The target was a GCN5-related N-acetyltransferase from Dethiosulfovibrio, possibly a single domain of it: MILFDIDFCGPEDGPAIVDIDLRSNRNPWPLSSVMDDLRNRSGEIVYMGAFKKDALLGFVVLERRKKLVWIMQLAVLSDWRRFGIGGQLLCSAYAIGEEWGCRGVGLTVRVSNSGARALYEKNGFVQVATLPGYYGDGEDGIRMQRNSLIT

The starting binder was a 92-residue minibinder: MRMTLSDLKERIKRVVSRFIKSSKSSSRSKKAAKALLEVVLELMEKFEKGEISPKEFIERLRKYAQQMNNVRMLYTYFKVLLRRWFRRNARR

Here is the predicted structure of the unmutated complex.
Amino acid sequence: MILFDIDFCGPEDGPAIVDIDLRSNRNPWPLSSVMDDLRNRSGEIVYMGAFKKDALLGFVVLERRKKLVWIMQLAVLSDWRRFGIGGQLLCSAYAIGEEWGCRGVGLTVRVSNSGARALYEKNGFVQVATLPGYYGDGEDGIRMQRNSLIT
Amino acid sequence: MRMTLSDLKERIKRVVSRFIKSSKSSSRSKKAAKALLEVVLELMEKFEKGEISPKEFIERLRKYAQQMNNVRMLYTYFKVLLRRWFRRNARR
């Protein structure tokens, strides 16, 4: 079993985060927004990364929303998606949630994103709503939630 | 915050206890959780005695965990907690 080096991202990781986001997402976040988040000391937004020999292979963006950790973004380089990095990044969300006093994890994903939906289902997320026309191009979103953290 | 290493030990023990008591954890996963807990506690003792650095702590923990089955969740949780604790306490 390969365990990746999961750690907090900082401003030095911003360009790599944006590069991964561009390769993975139709509407990637601008570098300036990512850098603002990475420089923010409020503790309400956390970027966690999966590293191998200092190379960033994937990341997850977590926002504190009362009782839930909200996954704002999760992306893994396509060549690395078969190694369990997504699942390990989710484990970091559970860890941050424990520190924040949260009870679970929430997110919204495109109906068409079968790969991400499969990852979340495998990791104990269940669909709790369909959000008609949620995305800018009119695609529906699926709200998914995991009602536990470590256990 | 003045969370001590002893406080961190107790938090880690509580998390492992909840994991072991879970009806959804397999016998193999429970055995691995206990083994990983013993490794973390041993490394904490060495760190407390000044025998290893934070960097060496993290490296050894990863090496031991990679030899175990079904430890991804607990290893990642311990790693995140330890990294945050070291960052806060290394700045003092």

The site on the target combined a helical face (Gly87 to Trp100), a strand (Asp5 to Phe8) and the two chain ends, with acidic residues flanking a largely nonpolar middle. The binder laid its fourth helix across it, supported by its first and third. All structures and binding changes here were predicted computationally, and none was confirmed by measurement. Each design added edits to the parent sequence, the best binder up to that point.

## Design 1: positions 81 and 87

Glutamine went in place of both Leu81 and Arg87, fourth-helix residues that grazed the target's Glu99 and Phe8, respectively. Modelled with the target, this variant seemed a far weaker binder and was dropped. No reliable pose emerged, leaving the loss unexplained.

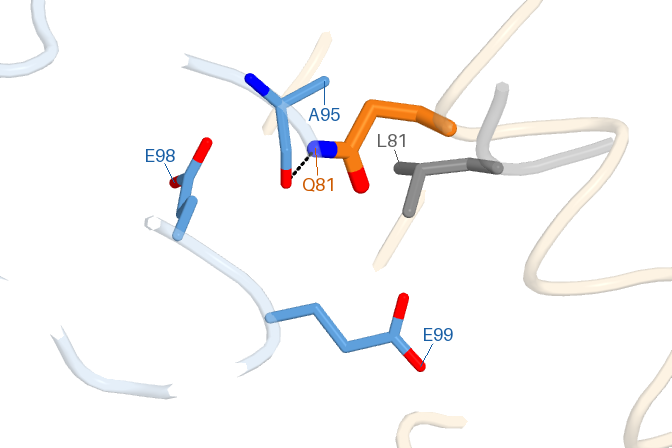
Glutamine (orange) in place of Leu81 (gray), with the target's Ala95, Glu98 and Glu99 (blue). In every panel, a dashed line is a polar contact in that particular model; some don't hold up in repeat predictions, and the text doesn't count them.

## Design 2: positions 18 and 84

The edits were tyrosine in place of first-helix Arg18, which formed a salt bridge with the target's Glu98, and asparagine in place of fourth-helix Arg84, which lay against its Glu99. Predicted binding was severely impaired, and neither was kept. The pose was uncertain, but removing two positive charges beside glutamates plausibly hurt.

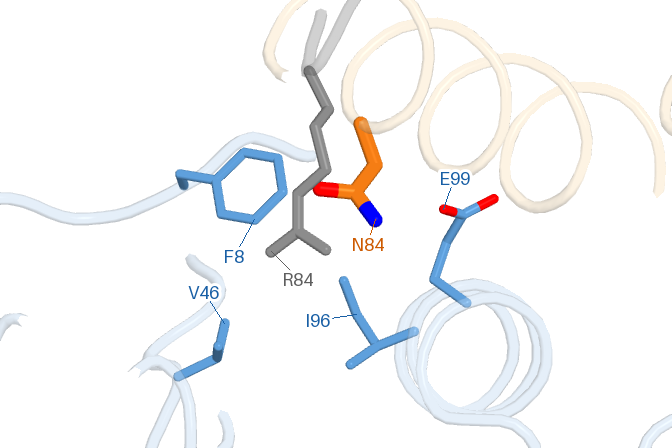
Asparagine in place of Arg84, with the target's Phe8, Ile96 and Glu99.

## Design 3: positions 72 and 81

Lysine went in place of fourth-helix Arg72, which touched the target's Leu3, Gly84 and Gln88, and methionine in place of Leu81. Computed affinity was neither gained nor lost, so the parent stayed. Lys72 met the target's Met1, Leu3 and Gln88, and Met81 its Glu99. Conserving charge at one position and flexible nonpolar bulk at the other probably sufficed.

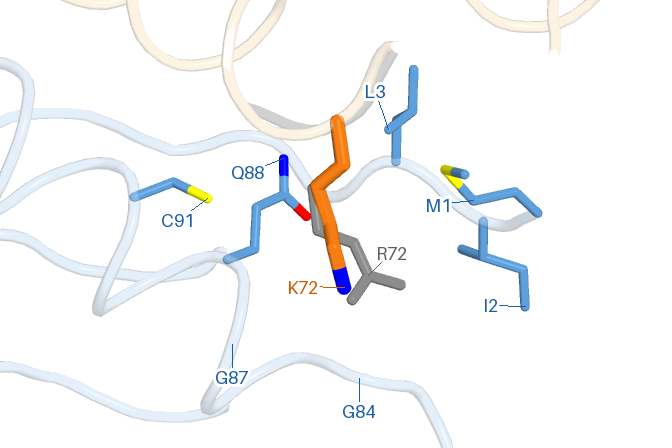
Lysine in place of Arg72, with the target's Met1, Leu3 and Gln88.

## Design 4: positions 79 and 84

Glutamate went in place of fourth-helix Lys79, which paired with the target's Asp5 and hydrogen-bonded to its Ile6 backbone, and tyrosine in place of Arg84, the neighbour of its Glu99. Together they were predicted to enhance affinity, giving a new parent sequence.

Tyr84 spread across the target's Phe8, Ile96 and Glu99. Glu79 kept the backbone bond but put like charge beside Asp5, which now paired with the binder's Arg62. The ring's nonpolar contact may have outweighed that repulsion, though neither edit was tried alone.

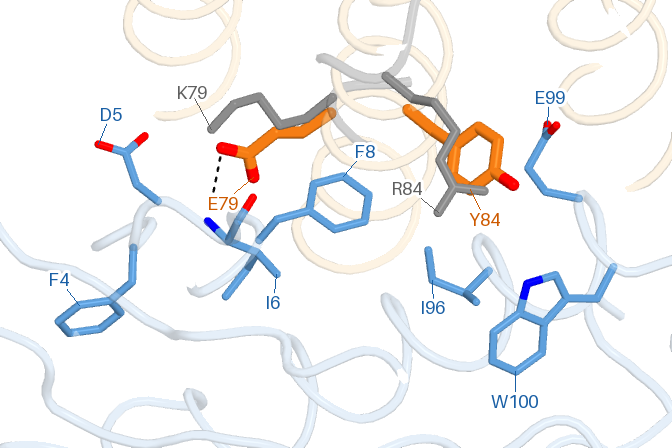
Tyrosine in place of Arg84 and glutamate in place of Lys79, with the target's Asp5, Ile6, Phe8, Ile96 and Glu99.

## Design 5: positions 66 and 83

Glutamate went in place of third-helix Gln66, which touched the target's Leu3 and bonded to its backbone. Lysine went in place of fourth-helix Arg83, which bridged the target's Asp5 and Asp7, bonded to its Ile6 backbone and touched Phe8. This variant bound more tightly in the prediction and became the parent sequence.

Glu66 lost the hydrogen bond, while Lys83 kept its polar contacts but left Phe8. The binder's Tyr77 gained contact with the target's Glu98, but these changes offered no clear explanation.

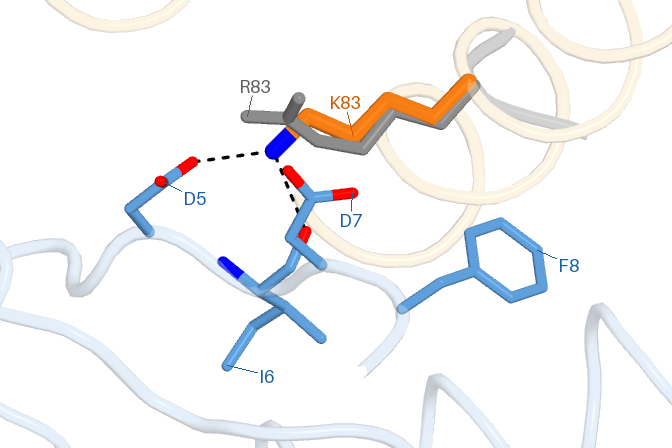
Lysine in place of Arg83, with the target's Asp5, Ile6, Asp7 and Phe8.

## Design 6: positions 77 and 87

Aspartate went in place of fourth-helix Tyr77, which covered the target's Tyr94, Ala95, Glu98 and Ile150 and hydrogen-bonded to Glu98. Tyrosine went in place of Arg87, which rested on the target's Phe8. The modelled variant appeared a much weaker binder and was discarded.

Asp77 only bonded to the target's Thr151, and Tyr87 found no lasting contact. A short acid was probably a poor substitute for a broad ring near Glu98.

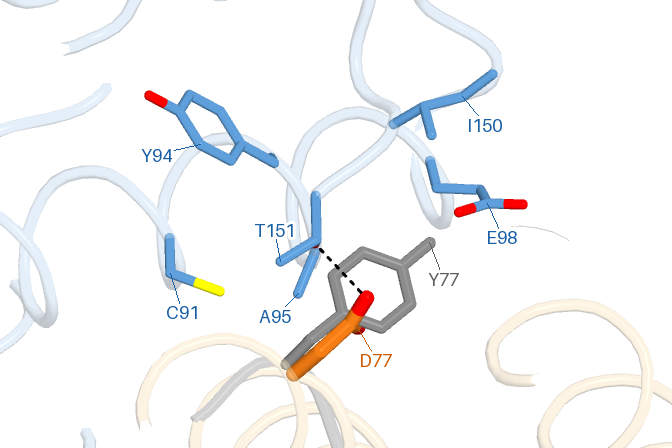
Aspartate in place of Tyr77, with the target's Tyr94, Ala95, Glu98, Ile150 and Thr151.

## Design 7: positions 22 and 76

Alanine went in place of Ser22, a loop residue without lasting target contact. Valine went in place of fourth-helix Thr76, which sat against the target's Ile6, Gln88 and Cys91 and hydrogen-bonded to Gln88. Predicted binding improved, and both edits entered the parent sequence.

Val76 kept those neighbours without the bond. Valine resembles threonine with a methyl for its hydroxyl, which may have suited this largely nonpolar spot. Ala22 stayed off the target, but could have helped indirectly.

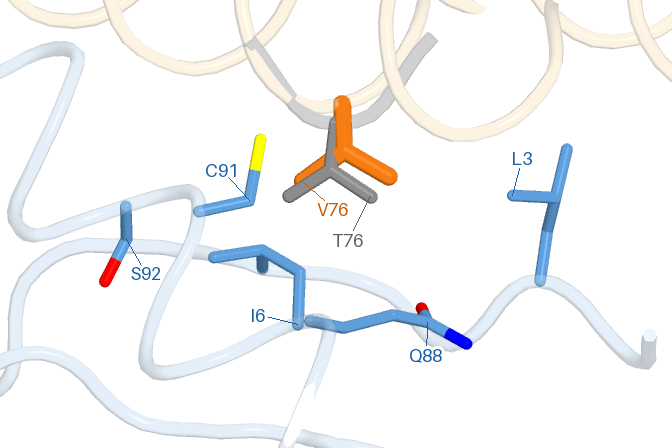
Valine in place of Thr76, with the target's Ile6, Gln88 and Cys91.

## Design 8: positions 19 and 81

Arginine went in place of first-helix Phe19, which brushed the target's Thr151, and phenylalanine in place of Leu81, by now against its Ala95, Glu98 and Glu99. Computed affinity fell, and the parent stayed. Arg19 remained peripheral, while Phe81 lost Glu99, perhaps because a rigid ring fitted less readily.

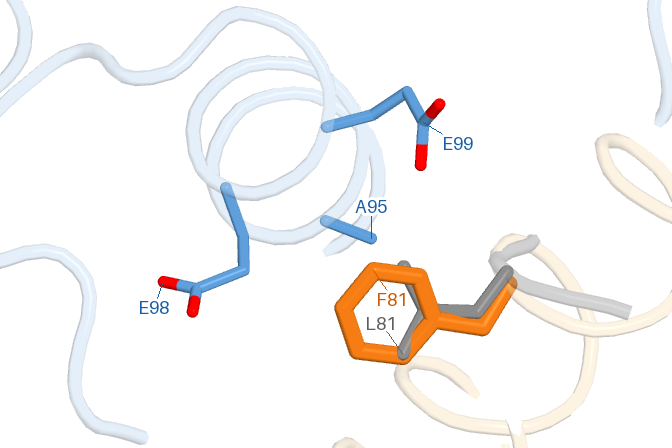
Phenylalanine in place of Leu81, with the target's Ala95, Glu98 and Glu99.

## Design 9: positions 66 and 81

Phenylalanine again went in place of Leu81, now with valine in place of Glu66, which touched the target's Leu3. The pair was predicted to reduce affinity and was dropped. Val66 still met Leu3, and Phe81 kept all of leucine's partners and added the target's Ile150. Contacts did not explain the loss, though its recurrence cast suspicion on Phe81.

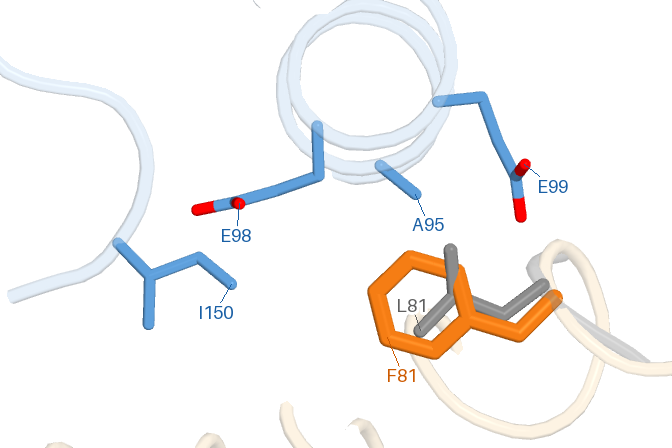
Phenylalanine in place of Leu81, with the target's Ala95, Glu98, Glu99 and Ile150.

## Design 10: positions 18 and 84

Phenylalanine went in place of Arg18, which paired with the target's Glu98 and touched its Ile150, and leucine in place of Tyr84, which covered its Phe8, Ile96 and Glu99. The variant was predicted to bind far less tightly and was rejected.

Phe18 retained only Ile150. Leu84 kept tyrosine's partners, but the binder's Glu79 lost hold of the target's Ile6. The missing salt bridge and the smaller side chain at 84 could both have mattered.

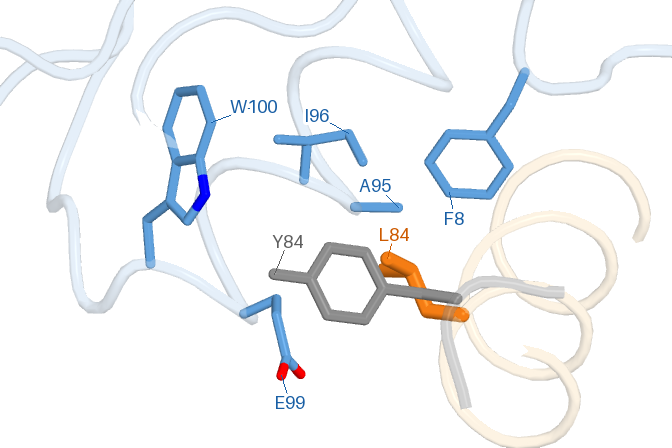
Leucine in place of Tyr84, with the target's Phe8, Ile96 and Glu99.

## Design 11: positions 62 and 77

Proline went in place of third-helix Arg62, which bonded to the target's backbone at Leu3 and Phe4. Phenylalanine went in place of Tyr77, which touched the target's Cys91, Tyr94, Ala95, Glu98 and Thr151. In the model this seemed a far weaker binder, so the parent stayed.

Pro62 lost steady contact, whereas Phe77 kept much of the packing. Proline cannot donate those hydrogen bonds and tends to disrupt helices, making it the likelier cause, though the missing hydroxyl at 77 may have contributed.

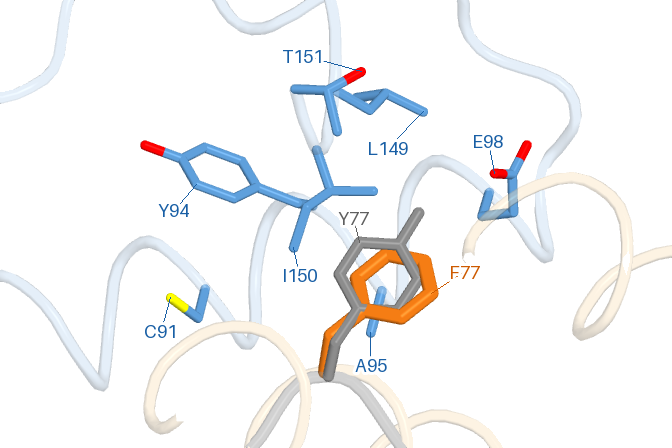
Phenylalanine in place of Tyr77, with the target's Cys91, Tyr94, Ala95, Glu98, Ile150 and Thr151.

## Design 12: positions 19 and 74

Tyrosine went in place of Phe19 and methionine in place of fourth-helix Leu74; both old residues skimmed the target's Thr151. Predicted binding was preserved, and the parent remained. Tyr19 settled against Thr151 while Met74 still only grazed it, suggesting this rim tolerated similar side chains without rewarding them.

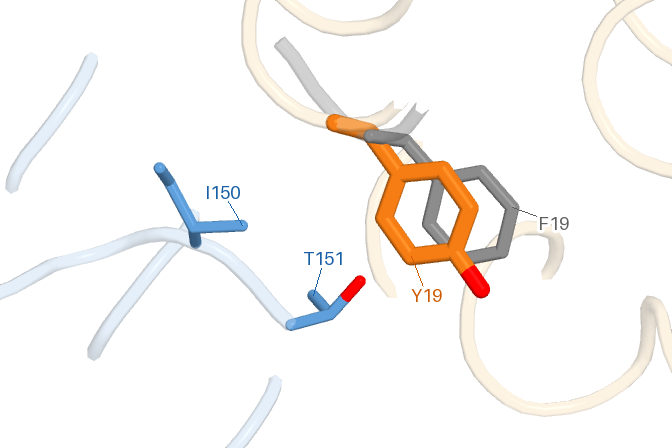
Tyrosine in place of Phe19, with the target's Ile150 and Thr151.

## Design 13: positions 11 and 81

Leucine went in place of first-helix Arg11, which touched the target's Glu98 and paired with its Glu99, and alanine in place of Leu81, which lay on those glutamates and Ala95. Computed affinity dropped, and neither was kept. Leu11 touched Glu98 but could form no salt bridge, and Ala81 scarcely reached Ala95. Lost charge and lost bulk probably both counted.

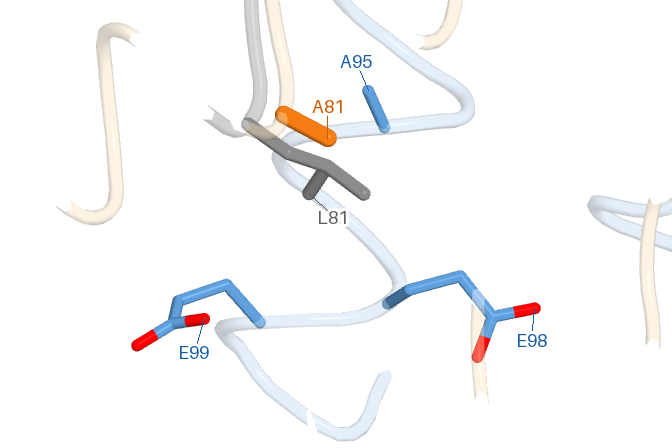
Alanine in place of Leu81, with the target's Ala95, Glu98 and Glu99.

## Design 14: positions 76 and 84

Alanine went in place of Val76, which met the target's Ile6, Gln88 and Cys91, and phenylalanine in place of Tyr84, which met its Phe8, Ile96 and Glu99. The edits were predicted to reduce affinity sharply and were discarded.

Ala76 reached only Cys91, while Phe84 kept tyrosine's partners. A gap at 76 was the more visible defect, though a role for tyrosine's hydroxyl could not be excluded.

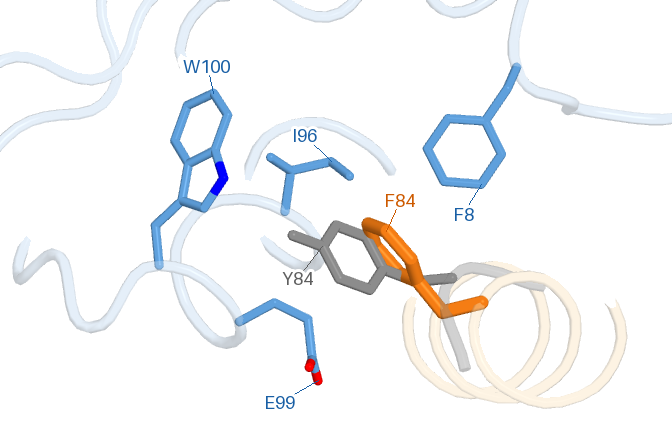
Phenylalanine in place of Tyr84, with the target's Phe8, Ile96, Glu99 and Trp100.

## Design 15: positions 72 and 73

Leucine went in place of Arg72, which touched the target's Met1 and Leu3 and bonded to the Met1 backbone. Tyrosine went in place of neighbouring Met73, which lay on the target's Met1, Gly87, Gln88 and Cys91. The variant bound less tightly in the prediction and was dropped.

Both kept their packing partners, but the backbone bonds from positions 72 and 79 disappeared. Leucine's side chain cannot hydrogen-bond, and the bulkier tyrosine may have nudged the helix.

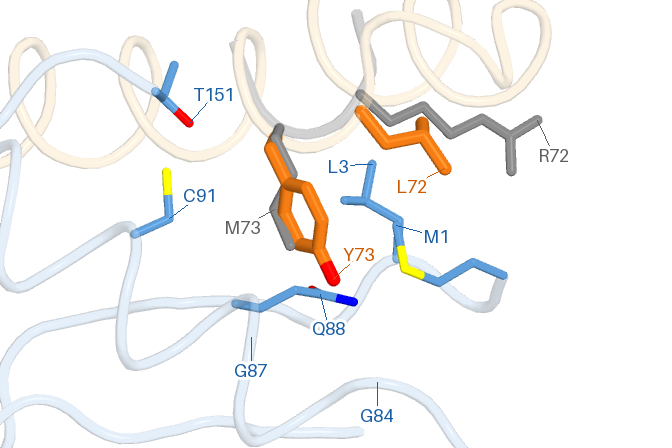
Tyrosine in place of Met73 and leucine in place of Arg72, with the target's Met1, Leu3, Gly87, Gln88 and Cys91.

## Design 16: positions 11 and 74

Tryptophan went in place of Arg11, the partner of the target's Glu99, and asparagine in place of Leu74, which grazed its Thr151. The modelled variant looked a much weaker binder and was rejected.

Trp11 touched the target's Glu98 and Glu99 and hydrogen-bonded to Glu98, but lacked a charge. Asn74 stayed marginal, yet asparagine suits helices poorly and may have unsettled the binder itself.

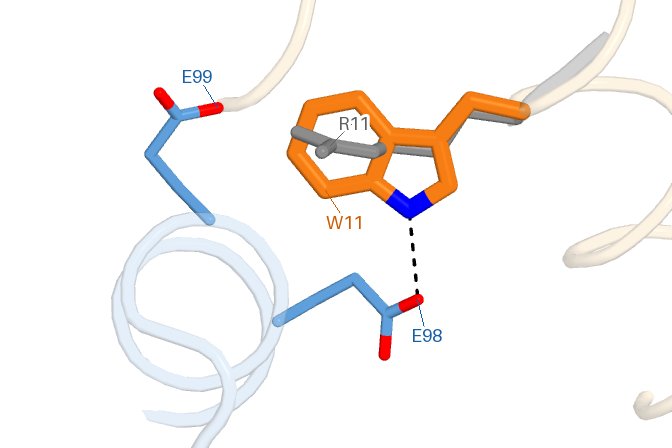
Tryptophan in place of Arg11, with the target's Glu98 and Glu99.

## Design 17: positions 11 and 66

Lysine went in place of Arg11, beside the target's Glu98 and Glu99, and glutamine returned in place of Glu66, against its Leu3. Predicted binding was essentially unchanged, so the parent stayed. Both kept their contacts, including the Glu99 salt bridge. Positive charge seemed to be what mattered at 11, while negative charge at 66 looked dispensable.

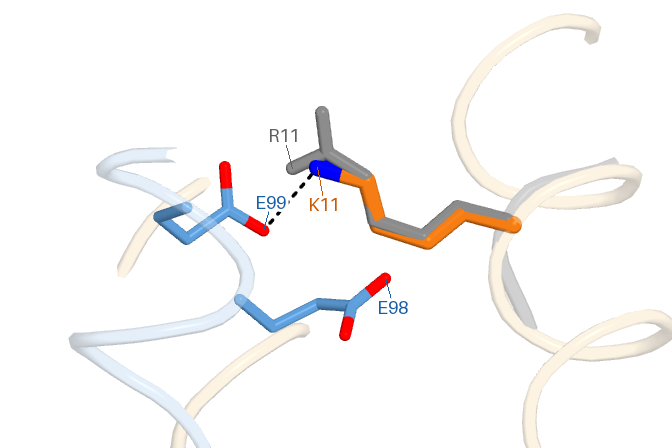
Lysine in place of Arg11, with the target's Glu98 and Glu99.

## Design 18: positions 66 and 79

Isoleucine went in place of Glu66, against the target's Leu3, and tyrosine in place of Glu79, which bonded to its Ile6 backbone near Asp5. Computed affinity fell steeply, and neither was kept.

Ile66 stayed on Leu3, but Tyr79 bonded to the target's Asp7 instead. The pose shifted, and the binder's Arg11 and Arg18 lost their salt bridges. The ring may have been too bulky beside the strand.

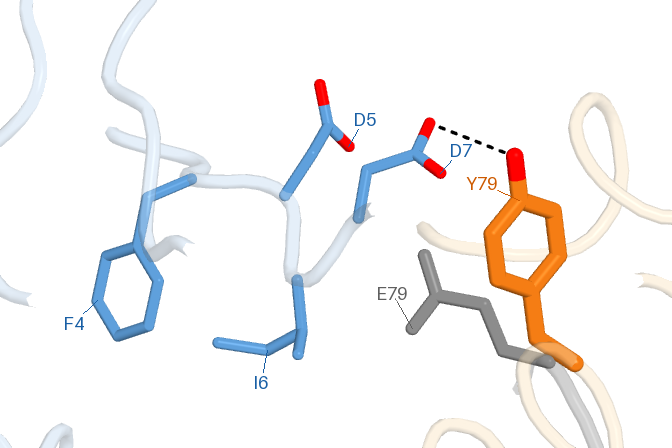
Tyrosine in place of Glu79, with the target's Asp5, Ile6 and Asp7.

## The best design and its lessons

Design 7 was the best overall: MRMTLSDLKERIKRVVSRFIKASKSSSRSKKAAKALLEVVLELMEKFEKGEISPKEFIERLRKYAEQMNNVRMLYVYFEVLLKYWFRRNARR

It carried Ala22, Glu66, Val76, Glu79, Lys83 and Tyr84, and was predicted to bind far better than the starting binder, with a confidently modelled interface.

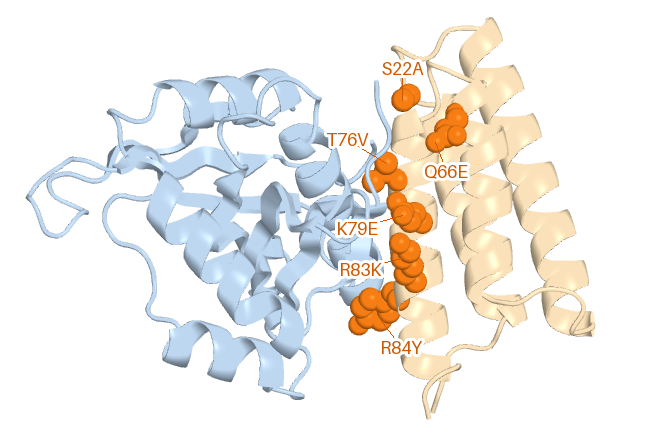
The final complex, with the target pale blue, the binder pale orange and side chains that differ from the start as orange spheres.

Because edits came in pairs, preferences at single positions remained inferences. The predictions favored a well-filled, largely nonpolar face on the binder's fourth helix: valine at 76, tyrosine at 77 and 84, and leucine or methionine at 81. Val80, never edited, sat centrally against the target's Ile6, Met48, Ser92, Ala95 and Ile96.

Around that core, they favored positive residues at binder positions 11 and 18 facing the target's Glu99 and Glu98, and at 83 facing its Asp5 and Asp7. Arg62, Arg72 and Glu79 supplied hydrogen bonds to the backbone of the target's first few residues. The changes to avoid were those that accompanied predicted losses: removing the first helix's positive charges, shrinking 76, 77 or 81, placing rings at 79 or 81, replacing Tyr84 or Arg87, and putting proline into the third helix.